Substitutions in a minibinder against a Streptomyces PaaX family protein

Target sequence: MSPTPFDHSEDVWTILNCPVPENLRKVRYQLHGRLTWAGFGAVQANLWIAPGRIDVEELLDDVFPAEALGLVQAFHGAPTGPSSPEQLLRAAWDLEALRAAHLGFLDRWEAADAASAEALPQLLLLLDDWGRLLRTDPGLPAAYLDEVWPAERSARTFQRLEARLGPLADEQLLQLMGAQG

Starting binder sequence: EDAAEILEFFLEHLRKRNDRYLENRQGGRRFPPPFDEEEEEEFLDLFDEVLGEFFGGDFDDFFDDFR

Computed backbone of the complex, before any changes:
Amino acid sequence: MSPTPFDHSEDVWTILNCPVPENLRKVRYQLHGRLTWAGFGAVQANLWIAPGRIDVEELLDDVFPAEALGLVQAFHGAPTGPSSPEQLLRAAWDLEALRAAHLGFLDRWEAADAASAEALPQLLLLLDDWGRLLRTDPGLPAAYLDEVWPAERSARTFQRLEARLGPLADEQLLQLMGAQG
Amino acid sequence: EDAAEILEFFLEHLRKRNDRYLENRQGGRRFPPPFDEEEEEEFLDLFDEVLGEFFGGDFDDFFDDFR
């Protein structure tokens, strides 16, 4: 089975303490944007977590002034009590919004049929929609989520449709190129 | 000719972008900077226009579900 992009099976996290002074508010906004893009969620002000091992120095070295880097403290580790891993996830991410994003993807695609006449536009739309989902869900560990979490269904749906639509879309492109010649 | 080349460009662009998201999460590699939101919006506007023009109104209804 291909690994799903939405499930980090590692029990290792990247943790950041990033106390940016108030007079560096522009730097704070830039930092928050970069961290969110990289899959971090804020547990509270200045405390960010992300699944997996992220090279924070590499992440931030080309975006922020050295002053901001000097304020960042980073660790790799795993959550321990008293807060449960689920409580940390709920503090750092809007789990209902993430679930809704997956369910929206499934509503559009899970029952979709791979039609040869429309394969190229279907694949383009599928890839666009899939990319939005990849950007939205950083791959939270399924072990800390409820058993009906929809991310694996989304990945299976994408894999099924991409596998069926790919060859059909390639054939449609060749026909379009030949018809123009 | 131009339509087929544009559609091929969109397909390759979307695949590269999706692969980049996955690579950035898996290897601790240096992340590219965020996409410029205005440039991404311009790409998506062109994408929607070309697909609607080339494949007809049924896909316009489908696009509206994403907006």

The target is a Streptomyces protein containing the C-terminal domain of a PaaX family transcriptional regulator. Its site centres on a helical, largely nonpolar stretch from Leu120 to Leu134, interrupted by Asp128 and flanked by Trp37, Trp109 and Met177. The 67-residue binder starts with its first helix along this stretch, phenylalanines from its second and third helices around target Leu124 and Leu125, and a loop near target Trp37. All structures and outcomes here are computed predictions, with no experimental test behind them.

1. Does p.Pro33Glu/p.Phe47Met raise, lower or preserve predicted binding? It preserves it. In the binder's loop, Glu33 reaches target Trp37, while Met47 in the second helix keeps phenylalanine's contact with target Leu124 but loses Asp128. The effects may be small or may cancel, and the starting design stays.

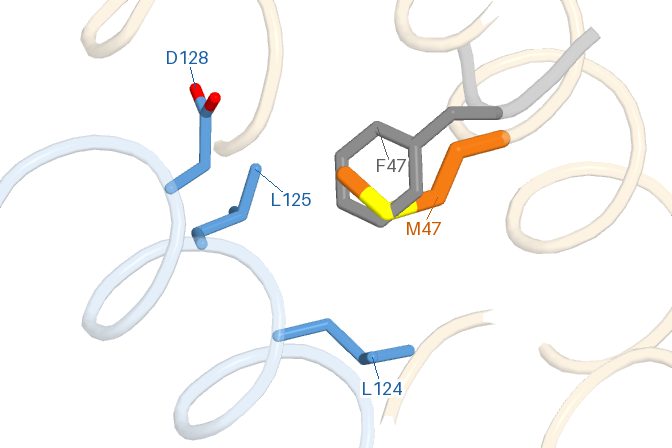
Substitution p.Phe47Met, with the old side chain gray, the new one orange, and target Leu124, Leu125 and Asp128 blue. Only one of the repeated predictions is pictured each time, with dashes for its possible hydrogen bonds; a bond that most other predictions lack is treated as absent in the text.

2. Is p.Leu44Gln/p.Phe62Tyr predicted to harm binding? No, it is likely beneficial. In the third helix, Tyr62 stays against target Leu125, leaves Trp109 and hydrogen-bonds to the backbone of target Gln122, which phenylalanine's side chain cannot do. Binder position 44 only grazes target Asp128 and Arg132 either way. The new bond is a plausible cause, though not an isolated one, and both substitutions are carried forward.

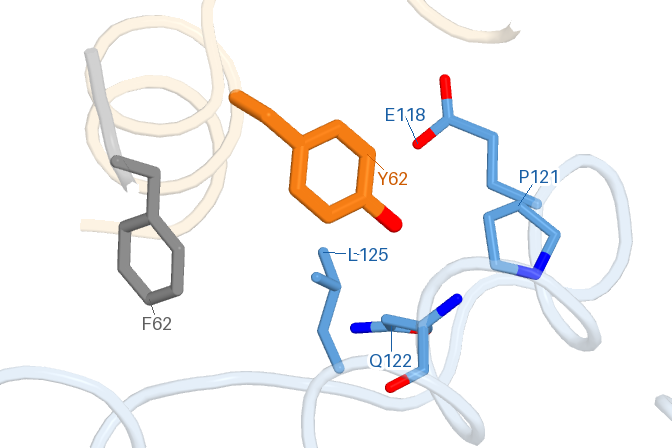
Substitution p.Phe62Tyr near target Gln122 and Leu125, with the old binder laid onto the new pose.

3. With p.Arg25Lys/p.Pro32Gly/p.Phe35Ile, is modelled binding tightened or loosened? Seemingly neither. At the end of the first helix, Lys25 keeps arginine's hydrogen bonds to the target backbone at Leu134 and Asp137, though not Pro138, suggesting that another long donor can serve. Loop position 32 remains marginal, and Ile35 makes less contact with target Trp37 than phenylalanine does.

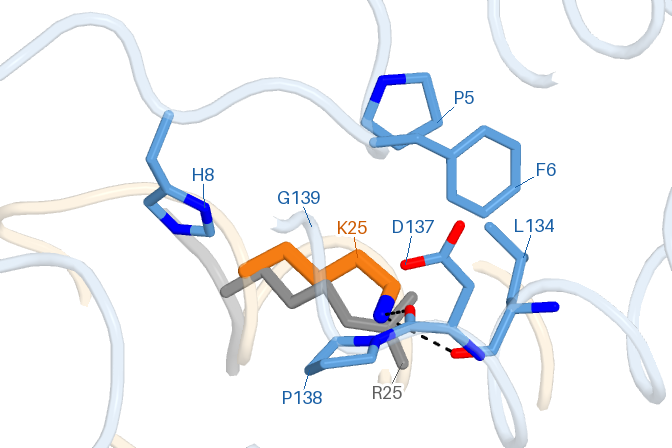
Substitution p.Arg25Lys beside target Leu134, Asp137 and Pro138.

4. Is p.Tyr21Gln/p.Pro34Phe/p.Phe47Val predicted to bind worse than the best design so far? Yes, worse. Gln21 in the first helix retains target Leu134 but loses Arg135, and Phe34 gives up proline's contact with target Trp37. Val47 no longer reaches target Leu124, Leu125 or Asp128. Reduced nonpolar coverage probably matters, but any of the three substitutions could be responsible.

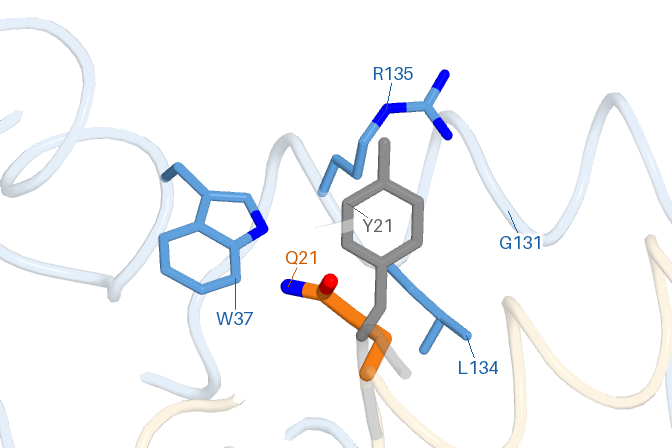
Substitution p.Tyr21Gln beside target Trp37, Leu134 and Arg135.

5. Would p.Phe31Pro/p.Phe66Lys/p.Arg67Gln be expected to raise or lower binding? Neither, most likely. Pro31 keeps target Glu58 and Leu59 but loses Trp37. At the binder's tail, Lys66 leaves target Gln122 for a salt bridge with Asp128, close to the like-charged Arg132, while Gln67 forfeits a salt bridge with target Asp107. These trades may balance.

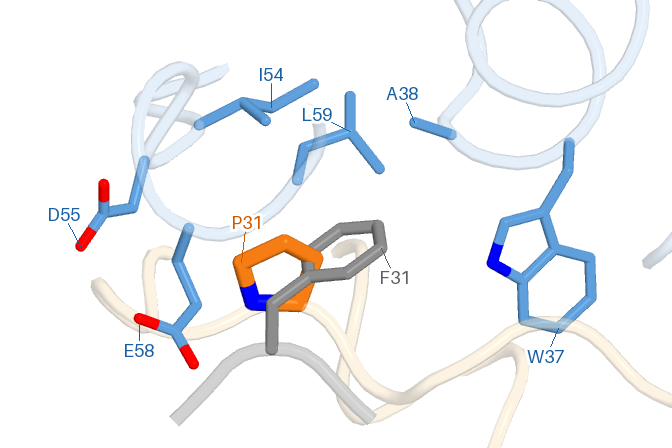
Substitution p.Phe31Pro near target Trp37, Glu58 and Leu59.

6. Does p.Arg25Ile/p.Pro33Asp give the target a stronger predicted partner? No, an equivalent one. Ile25 still touches target Leu134, but its hydrocarbon side chain cannot make arginine's hydrogen bonds. Asp33 gains contact with target Trp37, and binder Phe31 adds a backbone hydrogen bond to that residue, perhaps compensating.

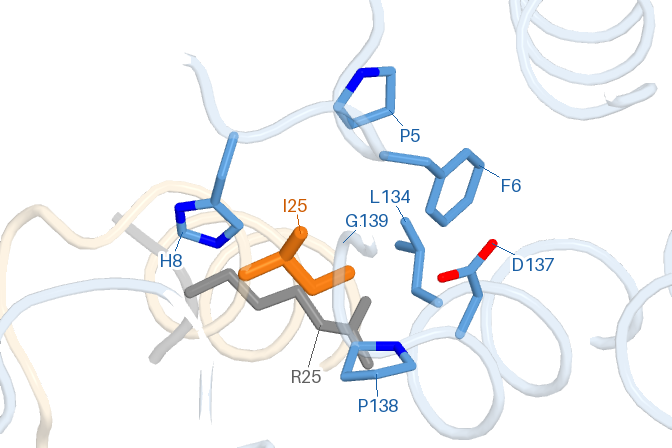
Substitution p.Arg25Ile near target His8, Leu134 and Asp137.

7. Does p.Phe59Ile/p.Tyr62Thr/p.Phe63Val raise, lower or preserve computed binding? It preserves it. Ile59 and Val63 maintain the third helix's contact with target Leu125, and Val63 also meets target Arg108 and Trp109, so smaller nonpolar groups seem adequate. Thr62 loses the hydrogen bond to target Gln122, which cautions against treating that bond as essential.

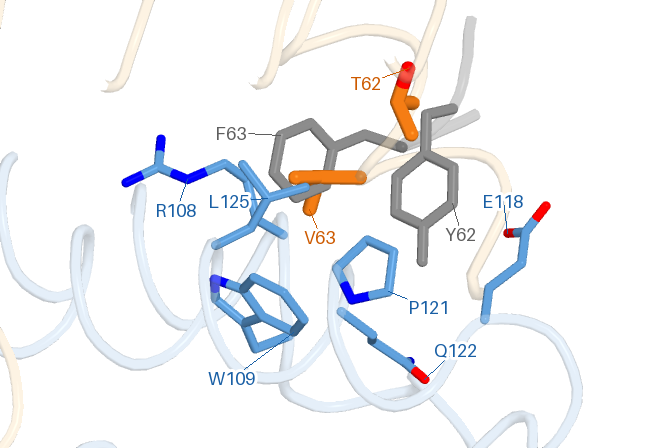
Substitutions p.Tyr62Thr/p.Phe63Val near target Trp109, Gln122 and Leu125.

8. Is p.Arg25Lys/p.Arg30Asp/p.Pro34Met expected to harm binding? No, it is likely neutral. Lys25 again bonds to the target backbone at Leu134 and Asp137. In the loop, Met34 extends proline's contact with target Trp37 to Gly33 and Arg34, but Asp30, replacing an unengaged arginine, brings negative charge near target Glu58. Repulsion may offset the extra packing.

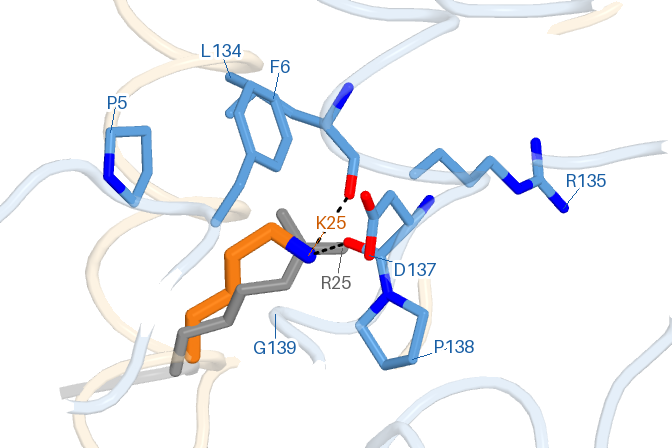
Substitution p.Arg25Lys near target Pro5, Leu134 and Asp137.

9. With p.Leu7Ser/p.Leu14Phe, is predicted binding tightened or loosened? Loosened, by the look of it. Both first-helix positions keep their partners: target Leu120 for position 7, and target Leu124, Leu127 and Asp128 for position 14. Those contacts do not explain the decline. Small, polar serine may cover a leucine poorly, or the rigid ring may fit awkwardly.

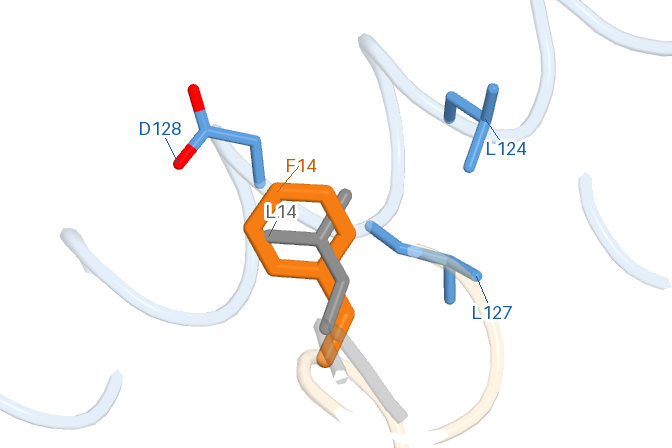
Substitution p.Leu14Phe beside target Leu124, Leu127 and Asp128.

10. Is p.Leu14Phe/p.Arg25His/p.Arg67Val modelled as a worse binder than the best design so far? Yes, worse. Phe14 again keeps leucine's neighbours, His25 retains the bonds to target Leu134 and Asp137 but not Pro138, and Val67 loses the salt bridge with target Asp107. Phe14 is shared with the previous candidate and is therefore suspect, though it is not tested alone.

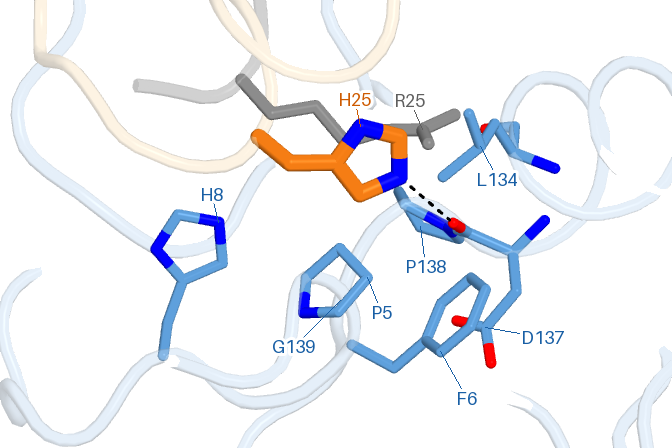
Substitution p.Arg25His near target Phe6, Leu134 and Pro138.

11. Would p.Asp2Asn/p.Glu5Val/p.Asn18Ile be expected to raise or lower binding? It would likely leave it unchanged. Binder positions 2 and 5 have little or no contact before or after. In the first helix, Ile18 replaces a hydrogen bond to the backbone of target Leu127 with nonpolar contact against Leu127 and Trp130, keeping Leu134. The exchange appears roughly even.

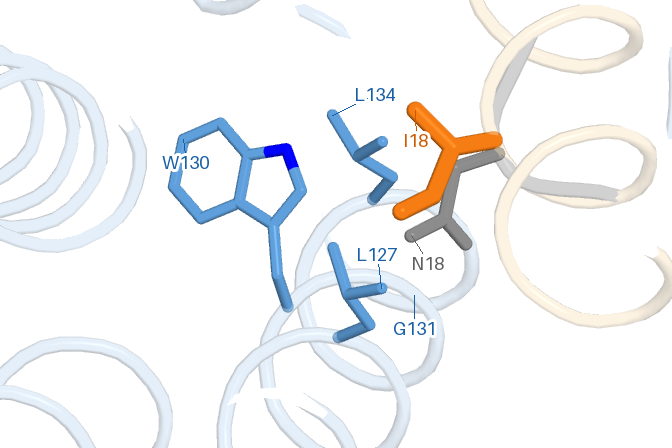
Substitution p.Asn18Ile among target Leu127, Trp130 and Leu134.

12. Does p.Tyr21Leu/p.Pro34Met/p.Asp65Leu give the target a stronger predicted partner? Yes, a stronger one. Leu21 keeps target Leu134 and Arg135 and adds Trp37 and Gly131, suggesting that a compact nonpolar group fits well between them. Met34 loses proline's contact with target Trp37, and position 65 stays off the interface. Elsewhere, binder Phe10 gains target Leu124. Leu21 offers the most direct explanation, but the effects cannot be separated, and all three substitutions are carried forward.

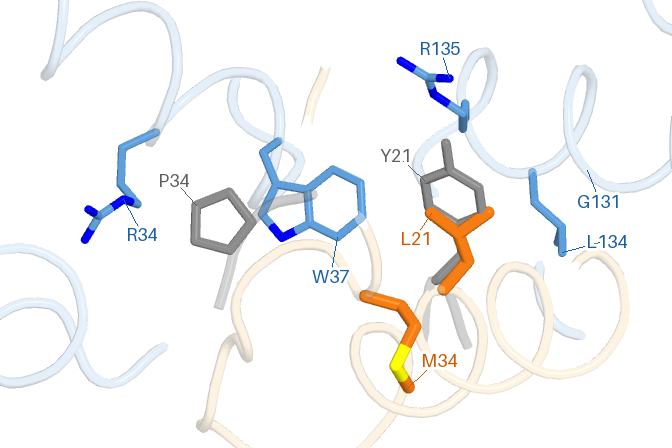
Substitutions p.Tyr21Leu/p.Pro34Met near target Trp37, Gly131, Leu134 and Arg135.

13. Does p.Arg15Tyr/p.Leu21Lys raise, lower or preserve predicted binding? It lowers it sharply. Tyr15 turns a glancing first-helix contact into packing against target Leu127 and a hydrogen bond to Glu162. Lys21 bonds to the backbone of target Trp37 but loses Gly131 and Arg135. Placing a positive charge in this largely nonpolar spot, near an arginine, may cost more than the bonds repay, although Tyr15 could also contribute.

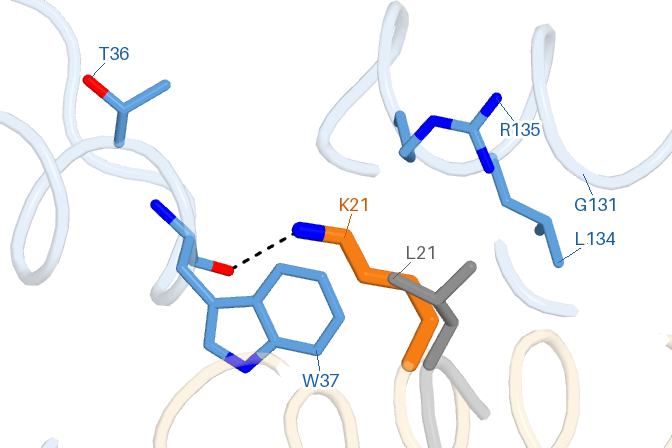
Substitution p.Leu21Lys among target Trp37, Gly131, Leu134 and Arg135.

14. Is p.Arg25Ile/p.Asp58Ile/p.Asp60Lys predicted to harm binding? Yes, it is likely harmful. Ile25 loses the bonds to the target backbone at Leu134, Asp137 and Pro138. Ile58 newly meets the acidic target Glu118, and position 60 remains unengaged. Since candidate 6 tolerates Ile25, the cost may depend on the accompanying substitutions or the changed parent design.

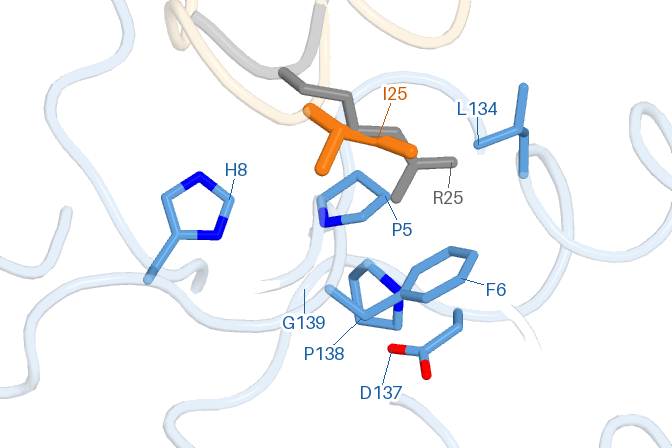
Substitution p.Arg25Ile beside target Leu134, Asp137 and Pro138.

15. With p.Glu1Ser/p.Phe47Leu, is computed binding tightened or loosened? Loosened, apparently. Ser1 gains a backbone hydrogen bond to target Gln180, but Leu47 loses target Leu124 and Leu125, keeping only Asp128. Reach may be what matters at binder position 47: tolerated methionine still touches target Leu124, whereas valine and leucine do not.

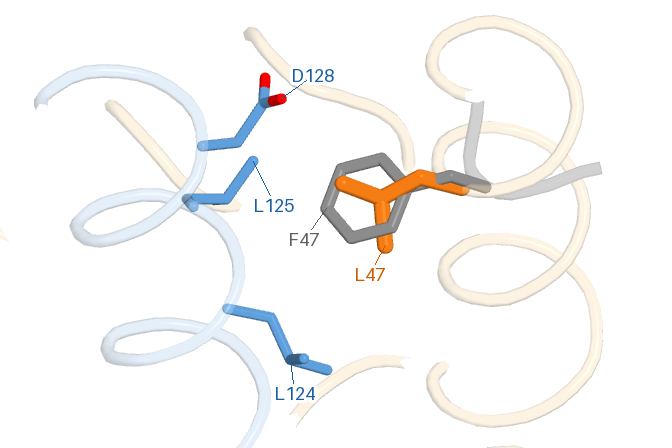
Substitution p.Phe47Leu near target Leu124, Leu125 and Asp128.

16. Is p.Glu8Leu/p.Arg25Ile/p.Gln26Ala predicted to bind worse than the best design so far? Yes, worse. Leu8 in the first helix keeps target Leu173 but loses Met177, Ile25 again lacks arginine's hydrogen bonds, and position 26 stays out of contact. The binder's loop also loses contacts with target Asp55 and Glu58, so several losses may add up.

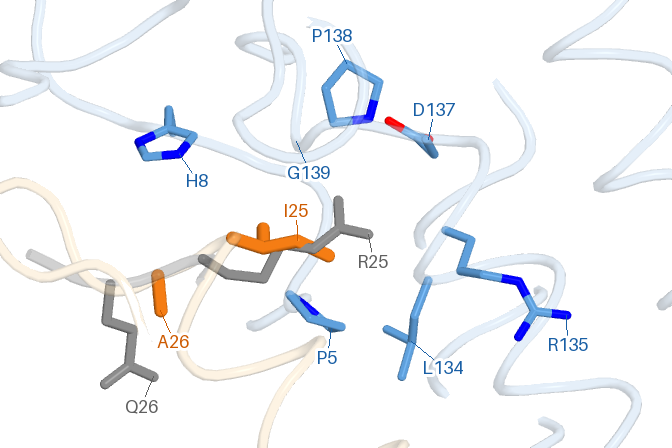
Substitutions p.Arg25Ile/p.Gln26Ala with target His8, Leu134 and Asp137.

17. Would p.Arg30Asn/p.Phe31Pro/p.Phe66Lys be expected to raise or lower binding? Lower it, most likely. Asn30 loses the hydrogen bond to target Ala38. Pro31, which has no backbone NH, loses the bond to target Trp37 and lies against Ile54, Asp55 and Leu59. Lys66 trades target Asp113 and Gln122 for a salt bridge with Asp128, and the pose shifts. Candidate 5 tolerates Pro31 and Lys66, perhaps because its parent lacks these hydrogen bonds.

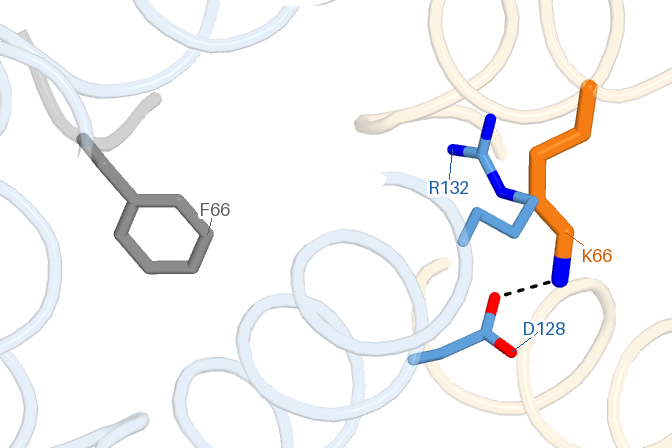
Substitution p.Phe66Lys near target Asp128 and Arg132, with the old binder laid onto the new pose.

The best design overall is candidate 12, which carries p.Tyr21Leu/p.Pro34Met/p.Leu44Gln/p.Phe62Tyr/p.Asp65Leu. It is predicted to be far better than the start, and its interface is modelled with confidence.

Final binder sequence: EDAAEILEFFLEHLRKRNDRLLENRQGGRRFPPMFDEEEEEEFQDLFDEVLGEFFGGDFDDYFDLFR

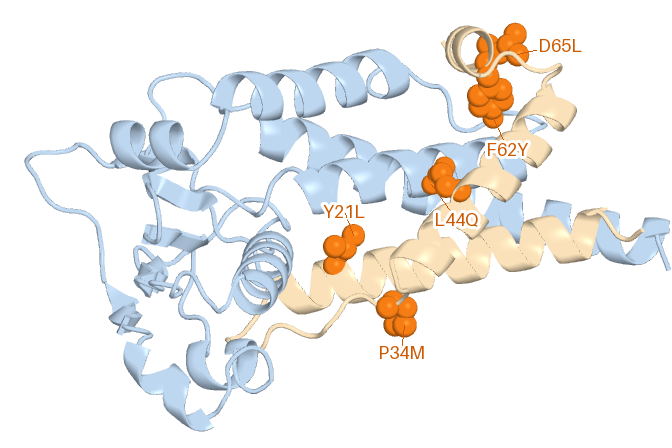
The final complex, with the target pale blue, the binder pale orange and side chains that differ from the start as orange spheres.

The predictions favor nonpolar coverage of the target's leucine-rich stretch. Binder Leu7, Phe10, Leu11 and Leu14 surround target Leu124, while Arg17 pairs with target Asp128. At binder position 21 they favor a compact nonpolar residue between target Trp37 and Leu134, and at position 47 one long enough to reach target Leu124, such as phenylalanine or methionine. The third helix covers target Leu125 and Trp109 and accepts smaller nonpolar residues at positions 59 and 63. At the edge, arginine or lysine at binder position 25 is the safer choice for bonding to the target backbone, and position 18 accepts asparagine or isoleucine.

The predictions argue against glutamine or lysine at binder position 21, valine or leucine at 47, phenylalanine at 14, serine at 7, and disruption of the loop's hydrogen bonds to target Trp37 and Ala38. Because every candidate combines substitutions, each of these preferences remains an inference.